Side-chain changes in a minibinder against Q553D3

A phenylalanine sits among isoleucines, lysines and glutamates on a mostly helical surface of the target, the protein with UniProt accession Q553D3. A 105-residue minibinder faces this site with its strands.

Target sequence: NRFKSVNELYSTELSYLNSLLILRDFYFIPMEVEARVTKLFKSEEINKVFSNLKSILQISTEITHLLEERLSVSPVKIGDIFVKFAPIFKIYVEYVNNFDKVAPQLKAMTENPQSKKFFSEQRNKSRVATDINSLLIMPVQRCPRYELLLREILKHTQEDHVEFKNIKSAYESIKDINKYINDR

Starting binder sequence: GSWKLVETTVDGIRVEVTEDGNRLFIVITVEGLTPEEAKEIAERLKELAEELAKKLGLEVKIIVRIRNGIVRIMVMVEGDSPEKLREFAERVIEEARKLAEKLGK

In silico complex, binder last:
């Protein structure tokens, strides 16, 4: 039903945000510290790995806050959130276009045994079995996932529902953004 | 580079600034507001950010959340001039503090 599909959008956004926070707290920030203190990494290498992750994390944080608020009110209205954020999602182009460079960069960095040890230690500290490569691909997958989630919500939203127009607009806007990202 | 450029909390106002290339995110959180005060602060900051971005030739997107006497405003501003981005951030933050102080925050 509609409630289940909206709740899935929220629960997967929260999981996505948590994965981005792991990237920030257990990889990006510690790598910046090592770059300054031990010179284990260069800033250029870090920037190549993470691209515009800061922007993506900020956007997910705001979407999560809005979804939490909206799920506490009846009827649940979330379509306007995605209509508003759709043009902002254009920043995902930068991340997606950079992603082909990430795996080779990480491989080059881990040829240094000390760097390889660092990544292993941070993964253990994070207590997440998922390696950094599996975390870094998540933004590449998120906008396509938004489209599927919004399509499912629209499927369960009757045409006379107060949210029908906004959900349809959200779905169409995200679909256009996914075409934009794919064409670039 | 640190993750956040500025993080401060003064008198019920929290300001966080994150820099990412030619882009800044300025997140302002104001608490302890009546519904009328929350609406006023949100409208004034949105108007200021839009006007200042136009004057400085910057692009801006603004997301406002108002709930339970809390205003959270995310201002995403983009441009090619680090100096103009800094000026934008400083003026938006200063105006947020002035508006909150005026309302007794």
């Amino acid at each position: 039903n509609r409630f289940k599909s909206v709740n899935e959008l929220y629960s997967t956004e929260l999981s996505y945000l948590n994965s981005l926070l792991i990237l920030r707290d257990f990889y990006f920030i510690p790598m910046e510290v090592e770059a300054r203190v031990t010179k284990l990494f260069k800033s250029e290498e870090i920037n190549k790995v993470f691209s515009n992750l800061k922007s993506i994390l900020q956007i997910s944080t705001e979407i999560t806050h809005l979804l939490e608020e909206r799920l506490s009110v009846s009827p649940v209205k979330i379509g306007d959130i995605f209509v508003k954020f759709a043009p902002i999602f254009k920043i995902y182009v930068e991340y997606v276009n950079n992603f082909d460079k990430v795996a080779p960069q990480l491989k080059a960095m881990t040829e240094n045994p000390q760097s390889k040890k660092f990544f292993s230690e941070q993964r253990n500290k994070s207590r997440v079995a998922t390696d950094i490569n599996s975390l870094l691909i998540m933004p590449v997958q998120r906008c396509p996932r938004y489209e599927l989630l919004l399509r499912e919500i629209l499927k369960h939203t009757q045409e006379d529902h107060v949210e029908f127009k906004n959900i349809k607009s959200a779905y169409e806007s995200i679909k256009d953004i996914n075409k934009y990202i794919n064409d670039r | 580079g640190s993750w956040k450029l500025v993080e401060t909390t003064v008198d019920g106002i929290r300001v966080e600034v994150t820099e990412d290339g030619n882009r800044l995110f300025i997140v302002i959180t104001v608490e302890g507001l009546t519904p009328e005060e929350a609406k006023e602060i949100a409208e004034r900051l949105k108007e200021l950010a839009e006007e200042l971005a136009k004057k400085l030739g910057l692009e801006v997107k603004i997301i406002v959340r108002i709930r339970n006497g809390i205003v959270r405003i995310m201002v995403m501003v983009e441009g090619d001039s680090p100096e103009k981005l800094r000026e934008f951030a400083e003026r938006v933050i200063e105006e947020a503090r002035k508006l909150a102080e005026k309302l007794g925050k």

All structures and effects on binding here come from computation, not measurement. Each variant is made from, and compared with, the current lead, which at first is the starting binder.

1. What does M76L, on the binder's fifth strand, do to binding? Prediction: Binding stays about the same. Met76 rests against the target's Ile88, and leucine keeps that contact while reaching Lys90. The binder also shifts, and its Trp3 loses some packing, so gains and losses may cancel. Met76 stays.

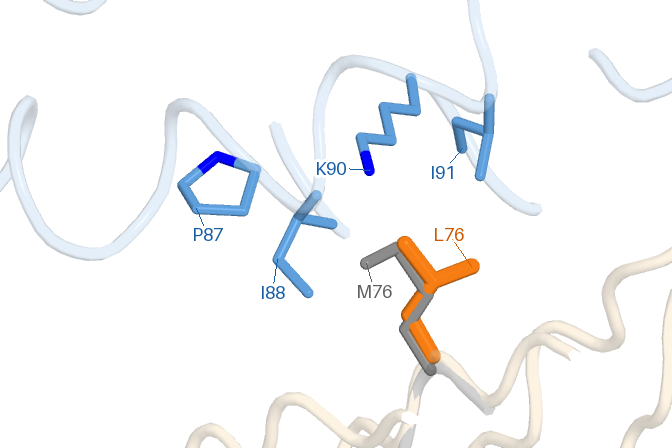
M76L near Ile88 and Lys90, with the old binder overlaid on the new pose, the old side chain gray, the new one orange and target residues blue. Dashes in these pictures mark polar contacts in a single prediction; the text follows the consensus of the predictions, so the two can differ.

2. How does the complex respond to R23T, on the third strand? Prediction: The change is expected to destabilize it severely. The binder's Arg23 hydrogen-bonds to target Ser55 and lies against Ile91, whereas the variant has no reliably modelled placement. Threonine is probably too short to serve both partners, and arginine is retained.

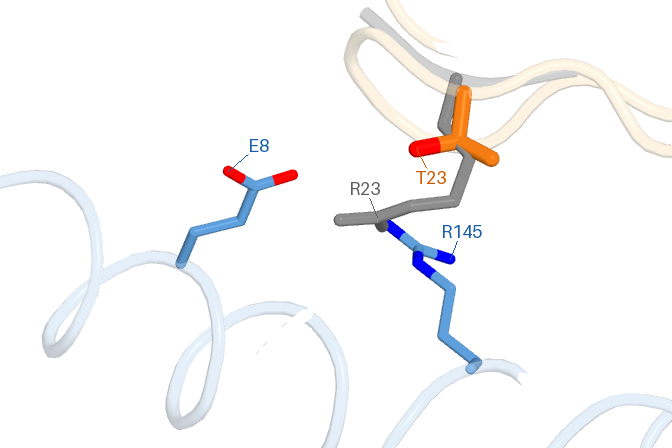
R23T, with the old binder overlaid on the new pose and target Glu8 and Arg145 drawn.

3. What follows when F25Y adds a hydroxyl to a ring on the third strand? Prediction: Binding is predicted to weaken greatly. The binder's Phe25 fits against target Ser55 and Gln58, but with tyrosine the arrangement of the complex becomes uncertain. The hydroxyl may lack room, or be buried without a good partner. The change is dropped.

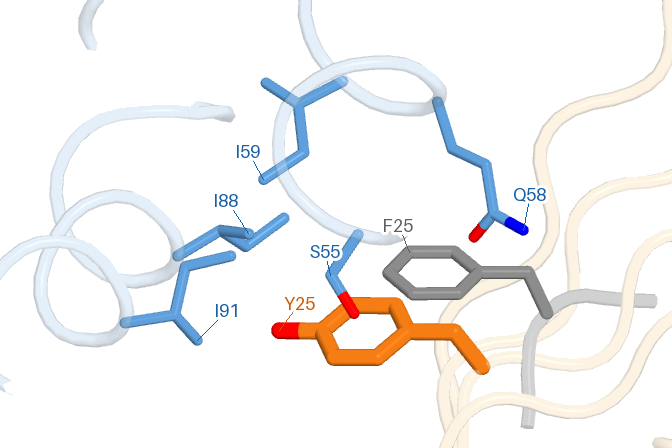
F25Y with target Ser55, Gln58, Ile59, Ile88 and Ile91.

4. What is the effect of I70Q, a polar replacement on the fifth strand? Prediction: It is predicted to stabilize the complex. Neither isoleucine nor glutamine keeps a consistent hold on the target, so the contacts do not explain the gain. This variant becomes the current lead.

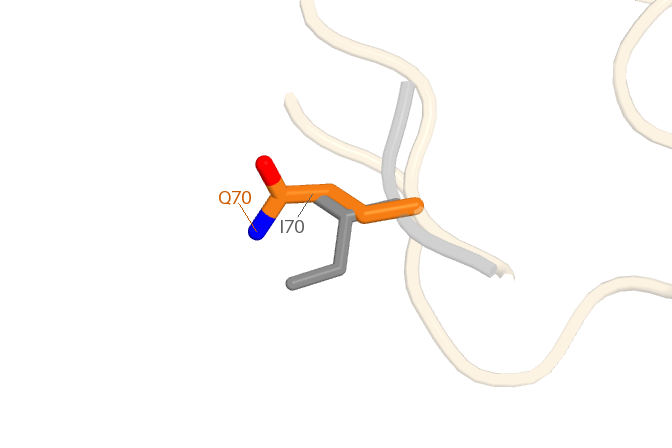
I70Q, with no target residue near enough to be drawn.

5. How does the charge reversal R65E, on the fourth strand, fare? Prediction: Computed binding is essentially unchanged. The binder's Arg65 touches target Leu66 and forms a salt bridge with Glu69. Glutamate still touches Leu66 and pairs with target Arg70 instead, though it sits near the like charge of Glu69. One ion pair seems to substitute for the other, and the change is not kept.

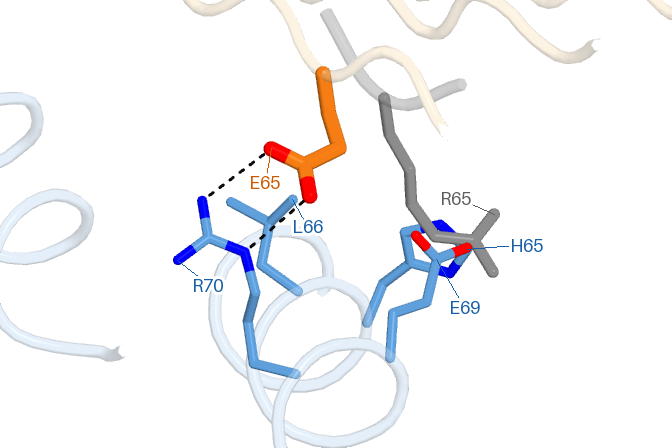
R65E beside target His65, Leu66, Glu69 and Arg70.

6. Does R67Y, further along the fourth strand, alter binding? Prediction: There is no appreciable difference. Arginine and tyrosine both lean on the target's Glu69, which suggests that this contact does not depend on a positive charge. The current lead keeps Arg67.

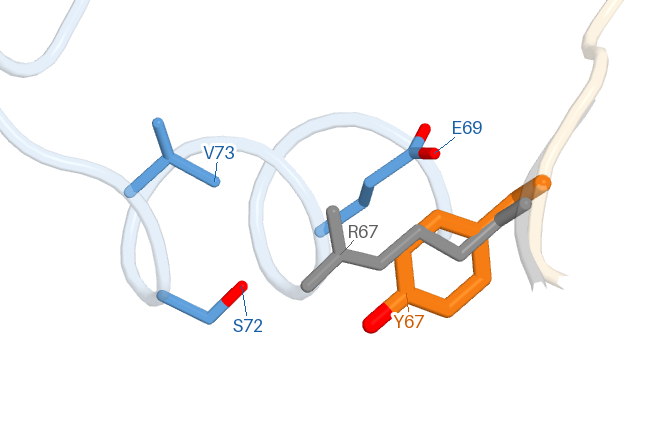
R67Y with target Glu69, Ser72 and Val73.

7. What happens when R65Y places an aromatic ring on the fourth strand? Prediction: Binding is predicted to strengthen. The binder gives up its salt bridge from Arg65 to target Glu69, while Tyr65 keeps the contact with target Leu66 and adds one with Glu62. Since the two opposite charges perform alike here, the ring's broad packing surface probably matters more than ion pairing. R65Y joins I70Q in the current lead.

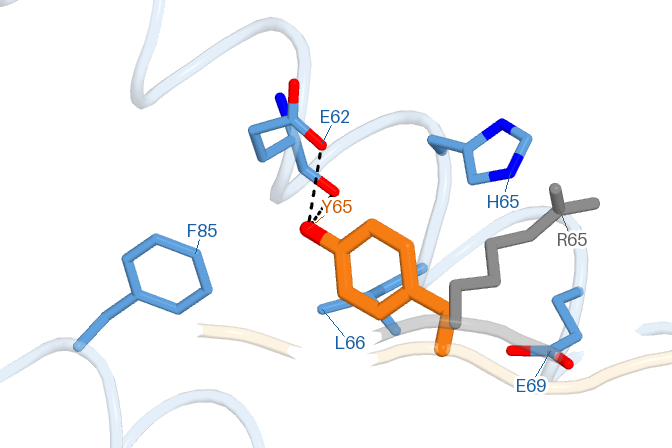
R65Y among target Glu62, His65, Leu66, Glu69 and Phe85.

8. What comes of combining Q70H and M74W on the fifth strand? Prediction: The modelled complex is about as stable as before. The binder's Gln70 only grazes target His65, and histidine finds no lasting contact. The binder's Met74 meets target Ile59 and Glu62, whereas tryptophan hydrogen-bonds to Gln58 and spreads over Gln58, Glu62, Phe85 and Ile88. The wider contact brings no net gain, perhaps because other contacts are lost, and the two changes cannot be judged separately. Neither is adopted.

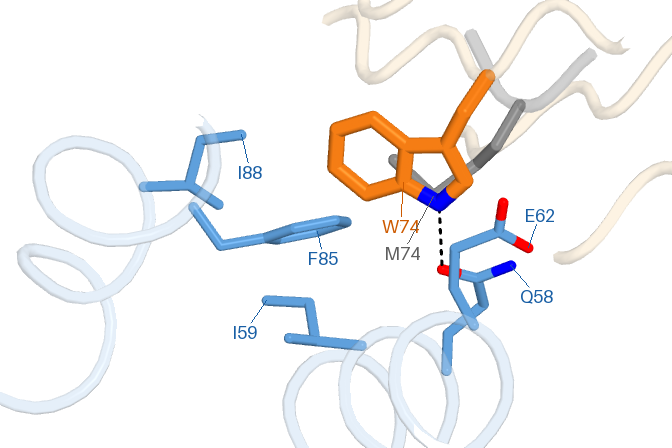
M74W with target Gln58, Ile59, Glu62, Phe85 and Ile88.

9. How does I66Y, on the fourth strand, affect the complex? Prediction: It is predicted to destabilize it. The binder's Ile66 has no regular partner on the target, while Tyr66 makes a backbone hydrogen bond to target Glu69. However, binder Ile63 loses its packing against target Ile88, and binder Arg67 its packing against Glu69. The larger residue may disturb how the strand sits, and Ile66 remains.

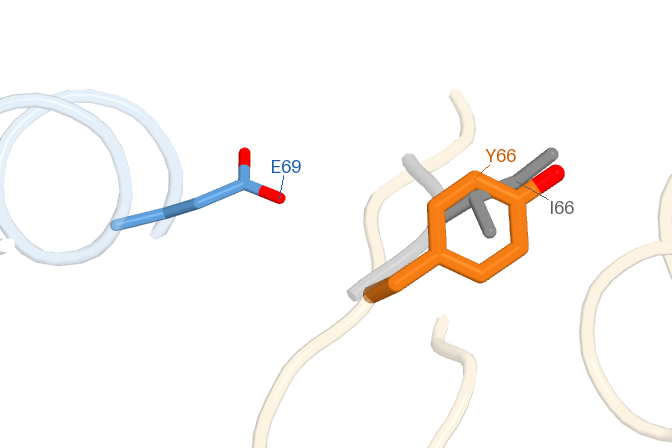
I66Y beside target Glu69.

10. What results from K4W, in the binder's opening loop, together with M74K on the fifth strand? Prediction: The pair is expected to weaken binding sharply. Lys4 has no persistent target contact, Met74 lies against target Ile59 and Glu62, and the variant cannot be placed with confidence. A charge near the target's hydrophobic residues is a plausible cause, although K4W may contribute. Both are discarded.

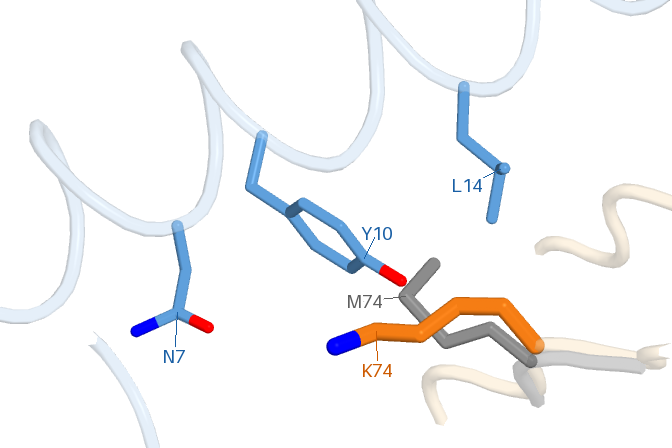
M74K, with the old binder overlaid on the new pose and target Asn7, Tyr10 and Leu14 drawn.

11. What do K61Y and M74F, on the fourth and fifth strands, do together? Prediction: They are predicted to stabilize the complex. Where the binder's Lys61 touches only target Ile88, tyrosine covers Pro87, Ile88 and Lys90. At binder position 74, phenylalanine keeps target Glu62 and trades Ile59 for Phe85 and Ile88. Binder Arg23 also gains a salt bridge to target Glu94. The rings appear to cover the hydrophobic patch more fully, though this variant cannot divide the credit between them. Both enter the current lead.

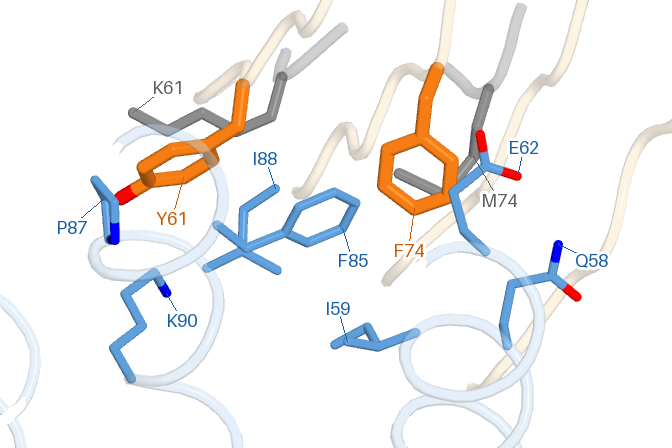
K61Y and M74F with target Glu62, Phe85, Pro87, Ile88 and Lys90.

12. How does F74V, a smaller hydrophobic residue on the fifth strand, compare? Prediction: Modelled binding weakens. Valine still reaches target Glu62 but loses the contacts that the binder's Phe74 makes with Phe85 and Ile88. Reach seems to matter as well as hydrophobic character, although the tryptophan variant gives no sign that larger is always better. Phe74 is kept.

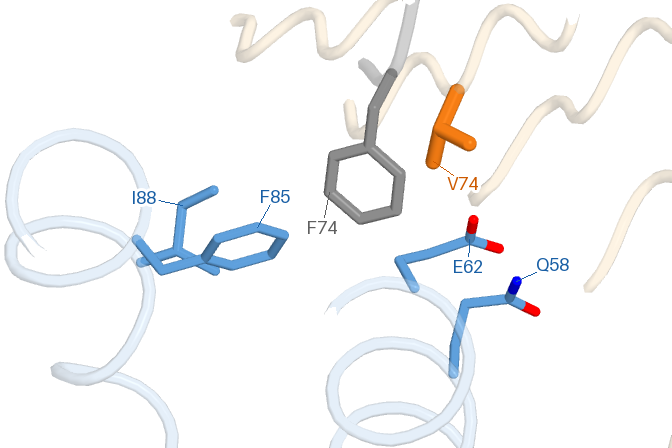
F74V with target Gln58, Glu62, Phe85 and Ile88.

13. What is the consequence of D20Y, on the second strand? Prediction: The change is predicted to destabilize the complex. The binder's Asp20 sits against target Lys54 and hydrogen-bonds to both the backbone and side chain of Ser55. Tyrosine bonds instead to target Glu94 and the backbone of Ser51 and Asn52. The binder shifts, and its Arg23 loses its links to Ser55 and Glu94. The new bonds apparently do not repay the loss of that network, so Asp20 stays.

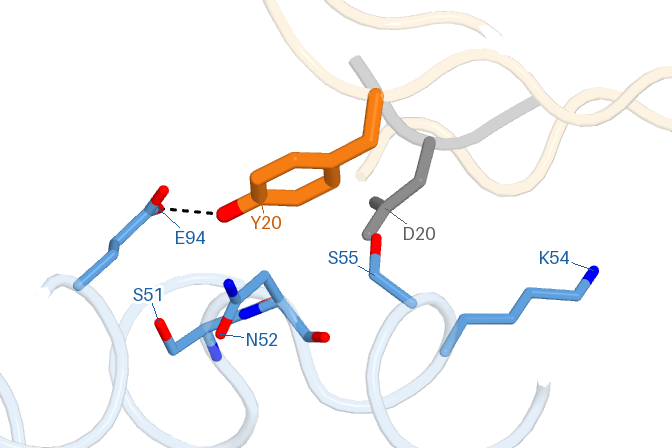
D20Y with target Ser51, Asn52, Lys54, Ser55 and Glu94.

14. What does Y61D, an acidic replacement on the fourth strand, bring? Prediction: Binding is expected to weaken. Aspartate keeps contact with target Ile88 and forms a salt bridge to Lys90, but the ring's packing against Pro87 and Lys90 is gone. The binder's Glu78 also loses its own bridge to Lys90, so the variant probably just exchanges ion pairs while covering less surface. Tyr61 is retained.

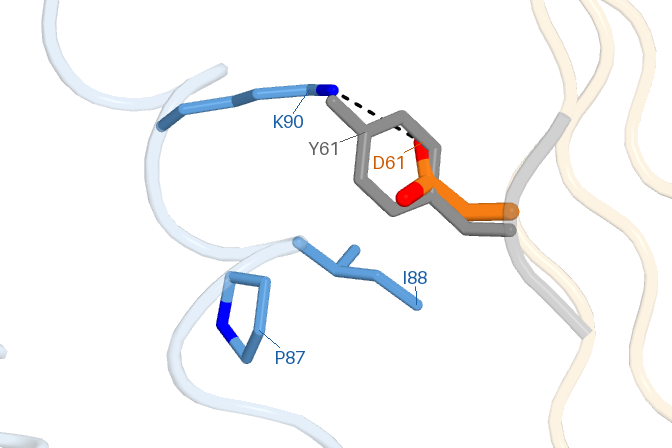
Y61D beside target Pro87, Ile88 and Lys90.

The best design overall is variant 11, which carries K61Y, R65Y, I70Q and M74F. It is predicted to bind far more strongly than the starting binder, and its interface is modelled with confidence.

Final binder sequence: GSWKLVETTVDGIRVEVTEDGNRLFIVITVEGLTPEEAKEIAERLKELAEELAKKLGLEVYIIVYIRNGQVRIFVMVEGDSPEKLREFAERVIEEARKLAEKLGK

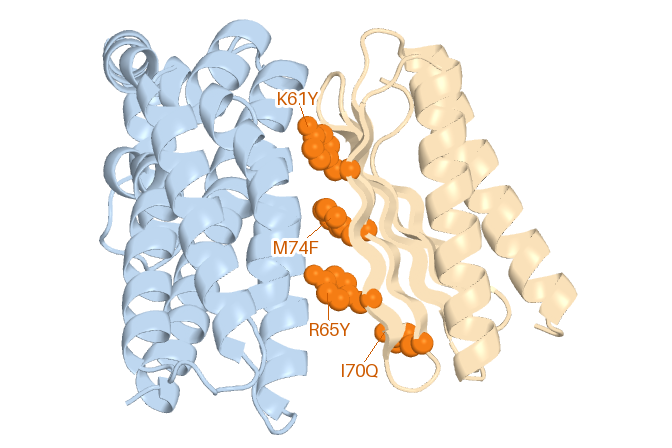
The whole final complex, with the target pale blue, the binder pale orange and the side chains that differ from the start as orange spheres.

Against this target, the predictions favor aromatic and hydrophobic cover for its patch at Phe85, Pro87 and Ile88. The binder supplies this with Tyr61 and Phe74, supported by Ile63 and by methionine at position 76, where leucine does about as well. They also favor tyrosine over either charge at binder position 65, beside target Leu66, and glutamine over isoleucine at position 70, for reasons the contacts leave open.

Around target Ser55, the predictions favor a short acid at binder position 20, a long arginine at 23 and a phenylalanine at 25. Salt bridges from binder Arg23, Arg72 and Glu78 to target Glu94, Glu62 and Lys90, respectively, round out the modelled interface. The binder residues to avoid, on these predictions, are tyrosine at 20, 25 or 66, threonine at 23, aspartate at 61, and valine or probably lysine at 74.